# A nanobody against a DUF1508 domain-containing protein

The target, a DUF1508 domain-containing protein: MGKFAIKPTNDGKYMFNLIANNNQVICTSQTYTSVANCKVGAESVRKNCAVDVEDQTVEGYEVLKNPKYEMYTDAGGKYRFRLKASNGEIVAASQAYADKASCLKGIRSIGSHAPDAEIVVIEPEE

The starting nanobody, numbered sequentially along its chain: QVQLQESGGGLVQAGGSLRLSCVASGRTDNLNPMVWFRQAPGKERKFVAAIYRDGTIYAESVKGRFTISRDNAKNTVHLQMNSLKPEDTAVYYCHSEDLFSDPEYWGKGTQVTVSS

Computed backbone of the complex, before any changes:
């Protein structure tokens, strides 16, 4: 069972990870000022996880309307995705992938885990 | 809100070595990877090396001669340049991008000149 794990950050804010059944992090969020806002962000991922992928790695790619996934190459040449909500806010970002196929598998993993993922709040280790 | 500052450039004879540093300050949480680019006079900036949390990537022209490394305690990335050639002469720039917004960050650059 996948989960949205909300945890505190060092600056007094909060972020979440979407974690797969095997405990791997599928995507991460930006930081939020409250647990409540972080939960709204996680719900936005749940709501928007089944949208189309804009593959920016293809020359002349078709620009899609939000909400969407954007797949792109980062400054080091690795592949990444990000999920944009209707207002263009980036609600989730991926790790860097060595190839496009792995990046696309990451997107599919959000779609398979996010709809049923429970939101849990993780207390800091201490 | 991020600043990148390069140092360590200079003049060196072919076959010599230099070690560049890039110090990141400000909100660095979402910067990944950290990248070195270089720009020779009259040419476009070209990728040199990148460092991620779990690995490194090098341009073919520098593989085996350059090593990128990170000191997380000091928010510093290094580029060790060995066996330098005249074609390595360029301004070297430190670069990164924010994962959750559009800003990208560049340092001012540090000049490396390799004499034959």
């Amino acid at each position: 069972m996948g989960k949205f794990a909300i945890k505190p950050t060092n600056d007094g804010k909060y972020m979440f990870n979407l974690i797969a059944n095997n405990n791997q992090v599928i995507c991460t969020s930006q930081t939020y000022t409250s647990v409540a806002n972080c939960k709204v962000g996680a719900e936005s991922v749940r709501k928007n996880c089944a949208v189309d992928v804009e593959d920016q790695t293809v020359e002349g790619y078709e620009v899609l309307k939000n909400p969407k996934y954007e797949m792109y190459t980062d400054a080091g040449g690795k592949y990444r995705f990000r999920l944009k909500a209707s207002n263009g806010e980036i609600v989730a970002a991926s790790q860097a992938y060595a190839d496009k196929a792995s990046c696309l598998k990451g997107i599919r993993s959000i779609g398979s885990h996010a709809p049923d993922a429970e939101i849990v709040v993780i207390e800091p280790e201490e | 809100q991020v600043q990148l500052q390069e140092s360590g450039g200079g003049l060196v004879q072919a076959g010599g070595s230099l070690r560049l540093s890039c110090v990141a300050s400000g909100r660095t949480d979402n910067l990944n990877p950290m990248v070195w680019f270089r720009q020779a006079p009259g040419k476009e900036r070209k990728f040199v090396a990148a460092i991620y949390r779990d690995g490194t990537i090098y341009a073919e022209s520098v593989k085996g001669r350059f090593t990128i490394s990170r000191d997380n305690a000091k928010n510093t990335v290094h580029l060790q340049m060995n066996s330098l050639k005249p074609e390595d002469t360029a301004v070297y720039y430190c670069h990164s991008e924010d994962l959750f917004s559009d800003p990208e960050y560049w340092g001012k650059g540090t000049q490396v000149t390799v004499s034959s």

All structures and binding changes described here are computed predictions, with nothing measured in the lab.

## CDR3 and CDR1 side chains

Trial 1 swaps the binder's Ser101 to Ala, at a CDR3 position that only grazes target Ile90. When Ala101 is introduced, the predicted complex is much weaker. Alanine makes no lasting contact, while binder Glu97 gains one with target Asp74. These small changes do not explain the loss, though the serine hydroxyl may help shape the loop.

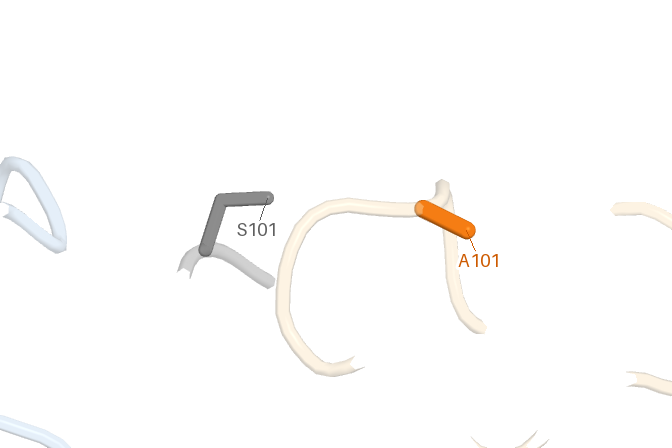
Ser101 to Ala, with the old binder laid onto the new pose and no target residue close enough to draw; close-ups show old side chains gray, new ones orange and target residues blue. Dashes in these pictures mark polar contacts in a single prediction; some don't hold up in repeat predictions, and the text doesn't count them.

Trial 2 swaps Glu97 to Asp and Leu99 to Glu in CDR3, where the old residues lie against target Ala75 and Arg80, respectively. For predicted binding, the pair is very harmful, and no reliable pose emerges. A glutamate could in principle pair with Arg80, but leucine's nonpolar contact may matter more. The shorter side chain at 97 could equally be responsible.

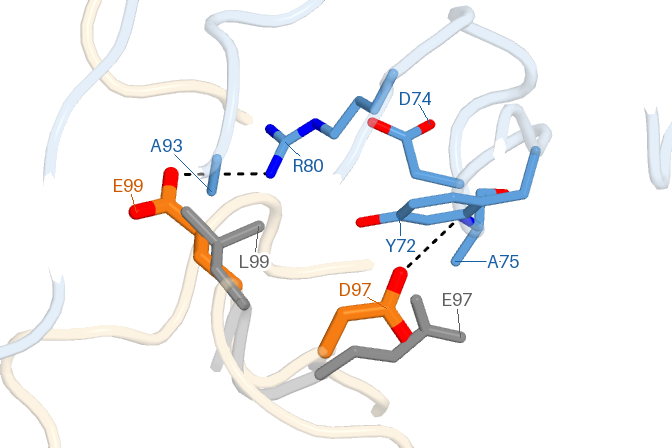
Glu97 to Asp and Leu99 to Glu, with target Tyr72, Asp74, Ala75, Arg80 and Ala93.

Trial 3 swaps Val35 to Ile in CDR1, where valine rests on Ala75 in a target loop. The predicted effect on the binder's hold is a marked loosening, leaving its placement uncertain. Isoleucine is just one carbon larger, which suggests little spare room here.

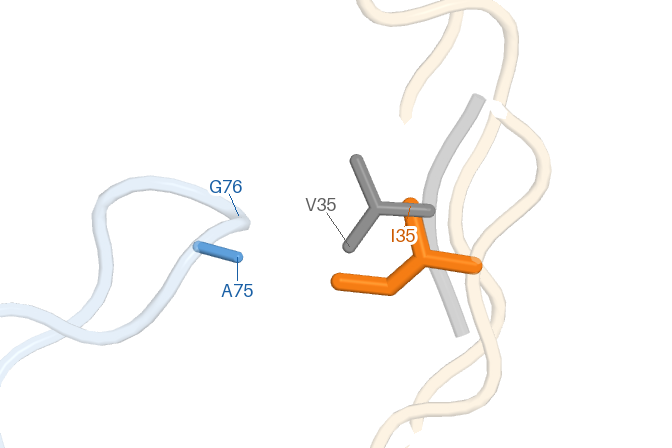
Val35 to Ile, with target Ala75 and Gly76.

Trial 4 swaps Pro33 to Phe and Phe100 to Gly. The CDR1 proline sits against target Asp74, and the CDR3 phenylalanine covers target Thr28, Ser29, Gln30, Ile90, Ala92 and Ala93. What happens to predicted binding is that it falls steeply, with no dependable model of the complex. Glycine removes a broadly contacting ring, while phenylalanine puts bulk in place of a compact, rigid residue. Either could be costly.

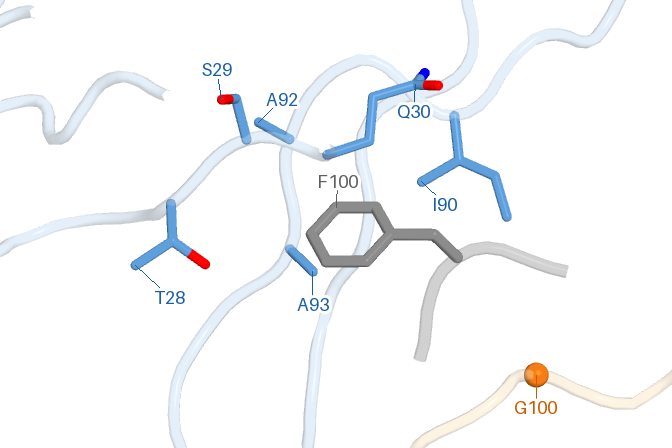
Phe100 to Gly, with the variant laid onto the earlier pose beside target Thr28, Ser29, Gln30, Ile90, Ala92 and Ala93.

## Positions 52 and 100 and their surroundings

Trial 5 swaps Asn30 to Ser in CDR1 and Tyr52 to Asp in CDR2. Asn30 has no persistent partner, whereas Tyr52 hydrogen-bonds to target Asp74 and lies against Asp74, Lys78 and Ala96. The variant shows greatly reduced predicted binding and no well-defined pose. Losing the ring and bringing a negative charge near target Asp74 is the likelier cause, although the swaps are not tested separately.

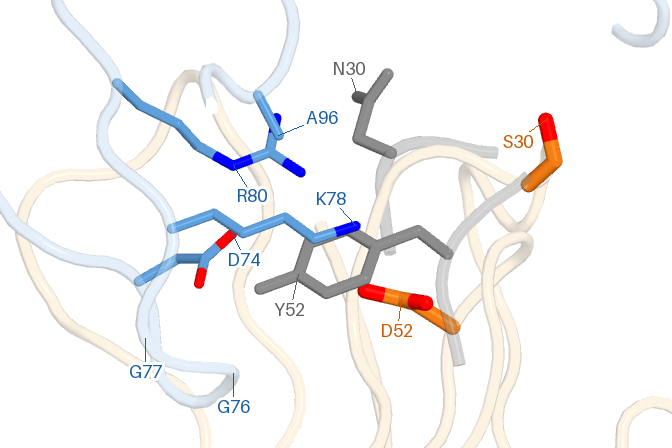
Tyr52 to Asp and Asn30 to Ser, with target residues including Asp74, Lys78, Arg80 and Ala96.

Trial 6 swaps Phe100 to Tyr, adding a hydroxyl to the ring that spans target residues 28 to 30, Ile90, Ala92 and Ala93. When tyrosine is introduced, the modelled complex is weaker. It hydrogen-bonds to target Thr28 and the backbone of Ser29, but no longer packs against Ile90 or Ala92. The new polar bonds apparently do not repay the lost nonpolar contact.

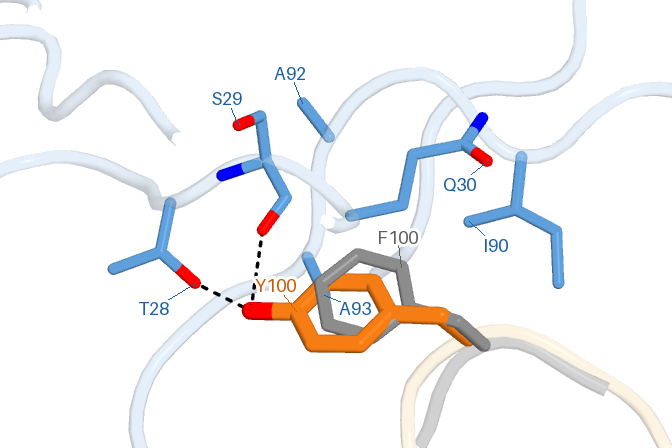
Phe100 to Tyr, with target Thr28, Ser29, Gln30, Ile90, Ala92 and Ala93.

Trial 7 swaps Tyr52 to Phe, keeping the ring but removing the hydroxyl that bonds to target Asp74. For predicted binding, this is severely harmful, and the binder cannot be placed with confidence. Since nothing else changes, the hydroxyl appears central, probably because it satisfies a carboxylate that a bare ring would only shield from water.

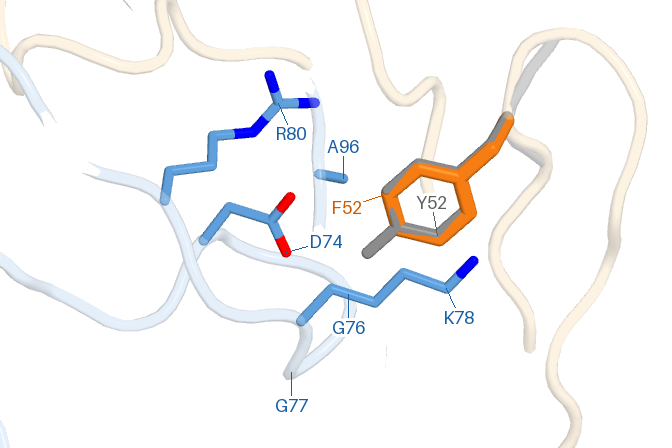
Tyr52 to Phe, with the variant laid onto the earlier pose near target Asp74, Lys78, Arg80 and Ala96.

Trial 8 swaps Tyr52 to Trp and Leu99 to Tyr, enlarging the residues that meet target Asp74, Lys78 and Ala96 at one site and Arg80 at the other. The predicted hold becomes far looser, without a trustworthy pose. Tryptophan can donate a hydrogen bond, but from a different place than tyrosine does, and either larger side chain may crowd the interface.

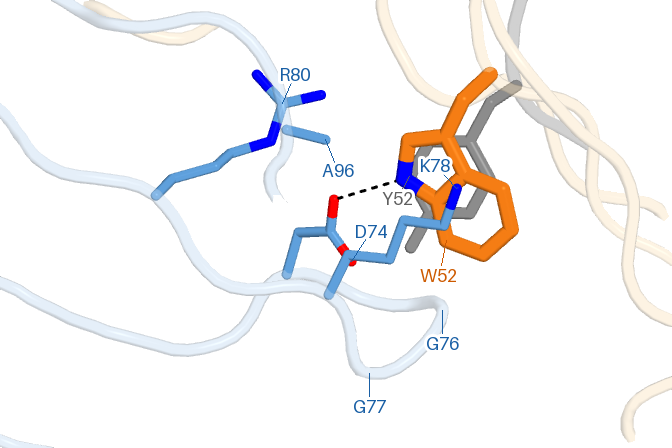
Tyr52 to Trp, with target residues including Asp74, Lys78, Arg80 and Ala96.

Trial 9 swaps Tyr52 to Asp and Ile57 to His, two CDR2 positions that both lean on target Lys78. Predicted binding goes down sharply, and again no pose is convincing. Asp52 has now accompanied a large loss with two different partners, consistent with a need for tyrosine. The histidine's own effect remains unknown.

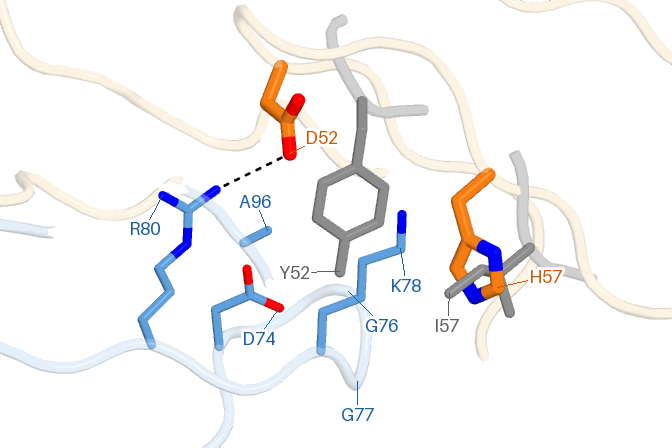
Tyr52 to Asp and Ile57 to His, with target residues including Asp74, Gly76, Lys78 and Arg80.

## Along CDR1

Trial 10 swaps Asn32 to Gln, at a CDR1 position whose backbone hydrogen-bonds to target Arg80. The Gln32 variant shows improved predicted binding and becomes the parent sequence. Glutamine only brushes Arg80, and the hydrogen bond is gone, so the contacts do not account for the gain.

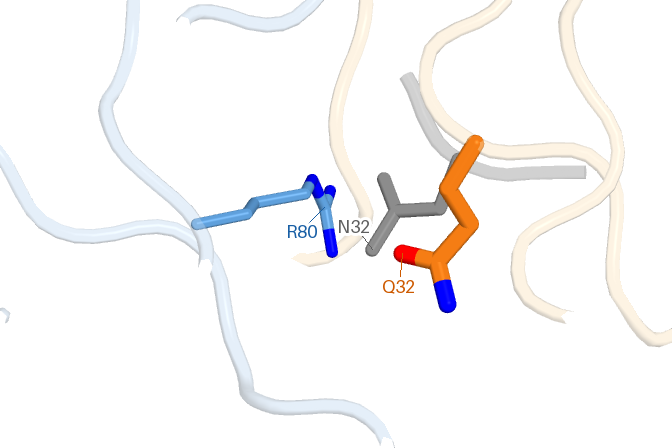
Asn32 to Gln, with target Arg80.

Trial 11 swaps Pro33 to Tyr, replacing the small ring that rests on target Asp74. When tyrosine is introduced, the predicted complex is much weaker than the parent's and has no reliable geometry. This single swap suggests that the site needs proline's compactness, its restraint on the backbone, or both.

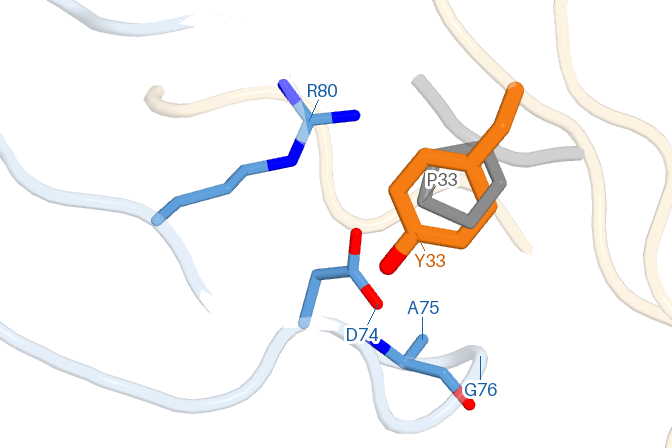
Pro33 to Tyr, with the variant laid onto the earlier pose near target Asp74, Ala75, Gly76 and Arg80.

Trial 12 swaps Arg27 to Gln in CDR1 and Glu104 to Lys in CDR3. Arg27 lies near the similarly charged target Lys13, and Glu104 has no regular partner. For predicted binding, the pair is beneficial, and both swaps join the parent sequence. Neither new residue holds a contact, and binder Phe100 loses its contact with target Thr28. Relief of repulsion from Lys13 is plausible, but the credit cannot be divided between the swaps.

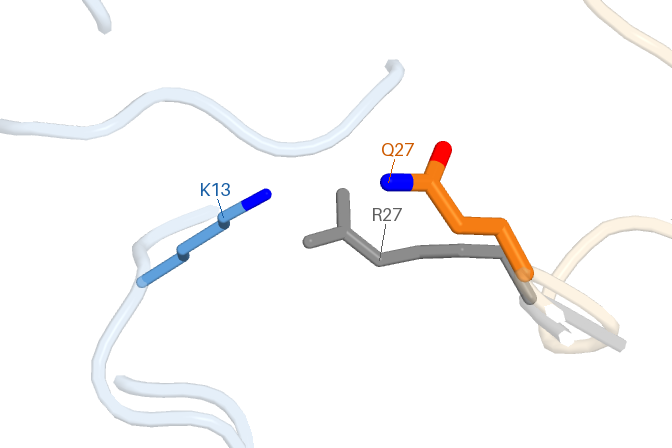
Arg27 to Gln, with target Lys13.

Trial 13 swaps Pro33 to Tyr and Ile57 to Asn, replacing residues that touch target Asp74 and Lys78, respectively. The predicted effect on the binder's hold is a large loosening. Tyr33 meets target Asp74, Ala75 and Arg80 and hydrogen-bonds to the Ala75 backbone, while Asn57 gives up Lys78 and bonds to the Gly76 backbone. Binder Phe37, Phe47 and Leu99 also gain contacts. A busier interface is thus no guarantee of a better prediction, and the result agrees with the earlier loss from Tyr33 alone.

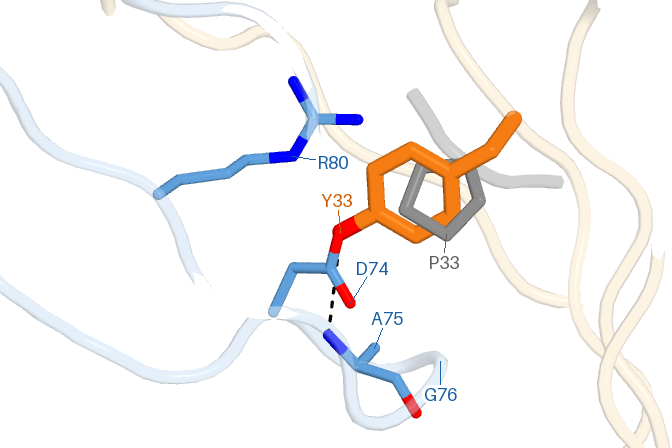
Pro33 to Tyr, with target Asp74, Ala75, Gly76 and Arg80.

## CDR3 and the contacts around target Arg82 and Ala75

Trial 14 swaps Pro103 to Arg, at a CDR3 position with no sustained target contact. What happens to predicted binding is that it goes up, and Arg103 enters the parent sequence. The arginine has no steady partner either, but the backbone of binder Ser101 now hydrogen-bonds to target Arg82. Removing proline's constraint may let the loop settle closer to that strand.

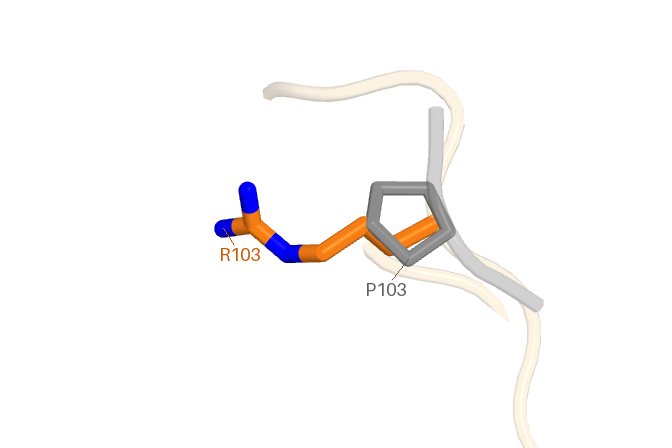
Pro103 to Arg, with no target residue close enough to draw.

Trial 15 revisits Val35 to Ile in the current parent sequence, where valine still rests on target Ala75. The variant shows reduced predicted binding. This time a pose is obtained, with isoleucine touching the same alanine. The extra carbon brings no new partner, and losses in two backgrounds suggest that valine is the better fit.

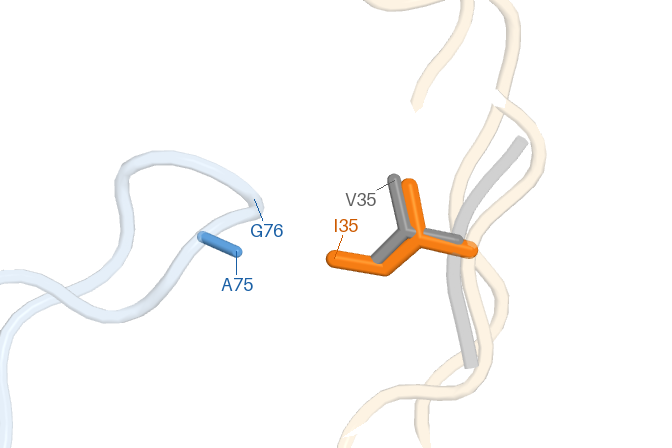
Val35 to Ile in the updated parent sequence, with target Ala75 and Gly76.

Trial 16 swaps Asp102 to Glu in CDR3. The aspartate forms a salt bridge with target Arg82 and lies near the negatively charged target Glu70. When glutamate is introduced, the predicted complex is about as tight as before, and the parent keeps Asp102. The longer side chain bridges to both Arg82 and Lys84 and packs against Arg82 and Ile90, while staying near Glu70. However, the hydrogen bonds from binder Glu97 to target Ala75 and from binder Ser101 to target Arg82 disappear. Gains and losses may cancel.

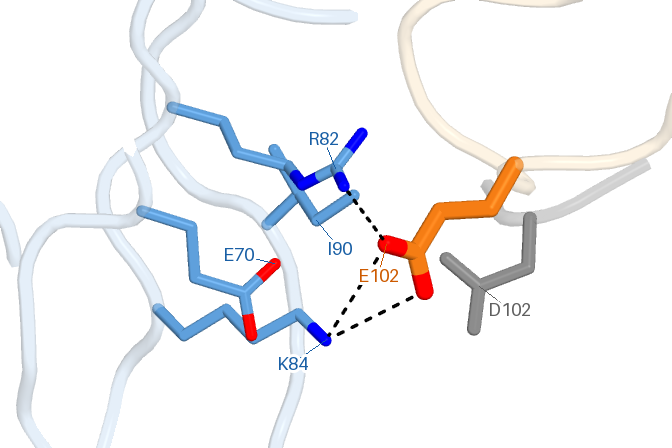
Asp102 to Glu, with target Glu70, Arg82, Lys84 and Ile90.

Trial 17 swaps Tyr52 to Gln and His95 to Tyr. Tyr52 holds its usual contacts with target Asp74, Lys78 and Ala96, while His95 in CDR3 just reaches target Ala75. For predicted binding, the pair is very harmful. Gln52 hydrogen-bonds to Asp74 and Arg80 but loses the ring's packing, and both Tyr95 and binder Pro33 now press on Ala75. Hydrogen bonding alone may be insufficient at 52, though added bulk at 95 could also be responsible.

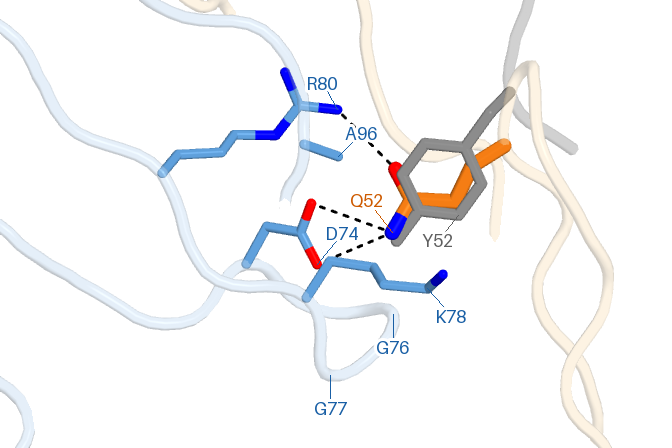
Tyr52 to Gln, with target residues including Asp74, Lys78, Arg80 and Ala96.

Trial 18 swaps His95 to Gly, removing a side chain that only lightly touches target Ala75. The predicted hold is much looser. Glycine has no steady contact, and the binder's other residues readjust: Pro33 meets target Ala75, Glu97 meets Asp74, Asp102 bridges to Lys84, and Ser101 loses its bond to Arg82. Histidine may support the base of CDR3 more than its slight contact suggests.

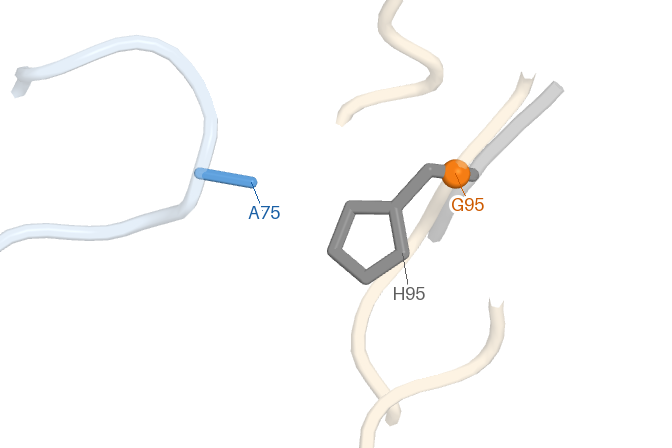
His95 to Gly, with target Ala75.

## The interface as a whole

The best design is the parent sequence from trial 14, carrying Arg27 to Gln, Asn32 to Gln, Pro103 to Arg and Glu104 to Lys. Its predicted binding is far better than that of the starting nanobody, and its interface is modelled with confidence.

Its sequence: QVQLQESGGGLVQAGGSLRLSCVASGQTDNLQPMVWFRQAPGKERKFVAAIYRDGTIYAESVKGRFTISRDNAKNTVHLQMNSLKPEDTAVYYCHSEDLFSDRKYWGKGTQVTVSS

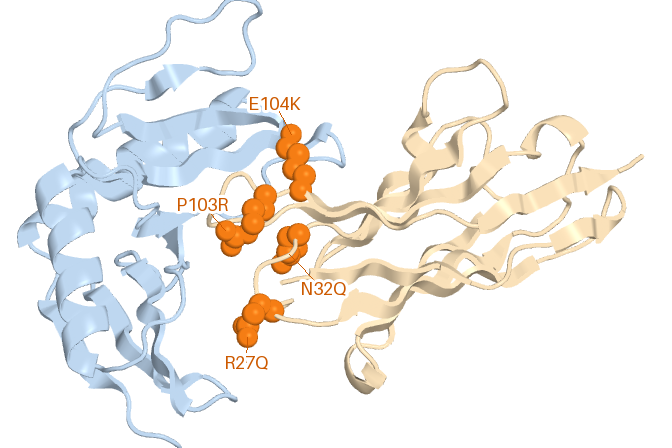
The whole final complex, with the target pale blue, the binder pale orange and side chains that differ from the start as orange spheres.

The predictions favor a binder that fits closely around target Asp74 and Ala75. Binder position 52 needs tyrosine, apparently for both its hydroxyl and its ring. Compact Pro33 and Val35 suit this region, along with His95 and Glu97, which hydrogen-bonds to the Ala75 backbone. Binder Ile57 and Leu99 supply aliphatic surfaces for target Lys78 and Arg80, although neither was varied alone.

On the CDR3 side, the predictions favor phenylalanine at 100 against target Ile90, Ala92 and Ala93, serine at 101, and an acid of either length at 102 to pair with target Arg82.

The swaps to avoid are those that add bulk at 33 or 35, replace Tyr52, put a hydroxyl on Phe100, or trim Ser101 or His95, even when they bring new contacts. The predicted gains all come from the margins, with glutamines at 27 and 32 and basic residues at 103 and 104, where the new side chains hardly touch the target and may instead act through loop shape or nearby charge.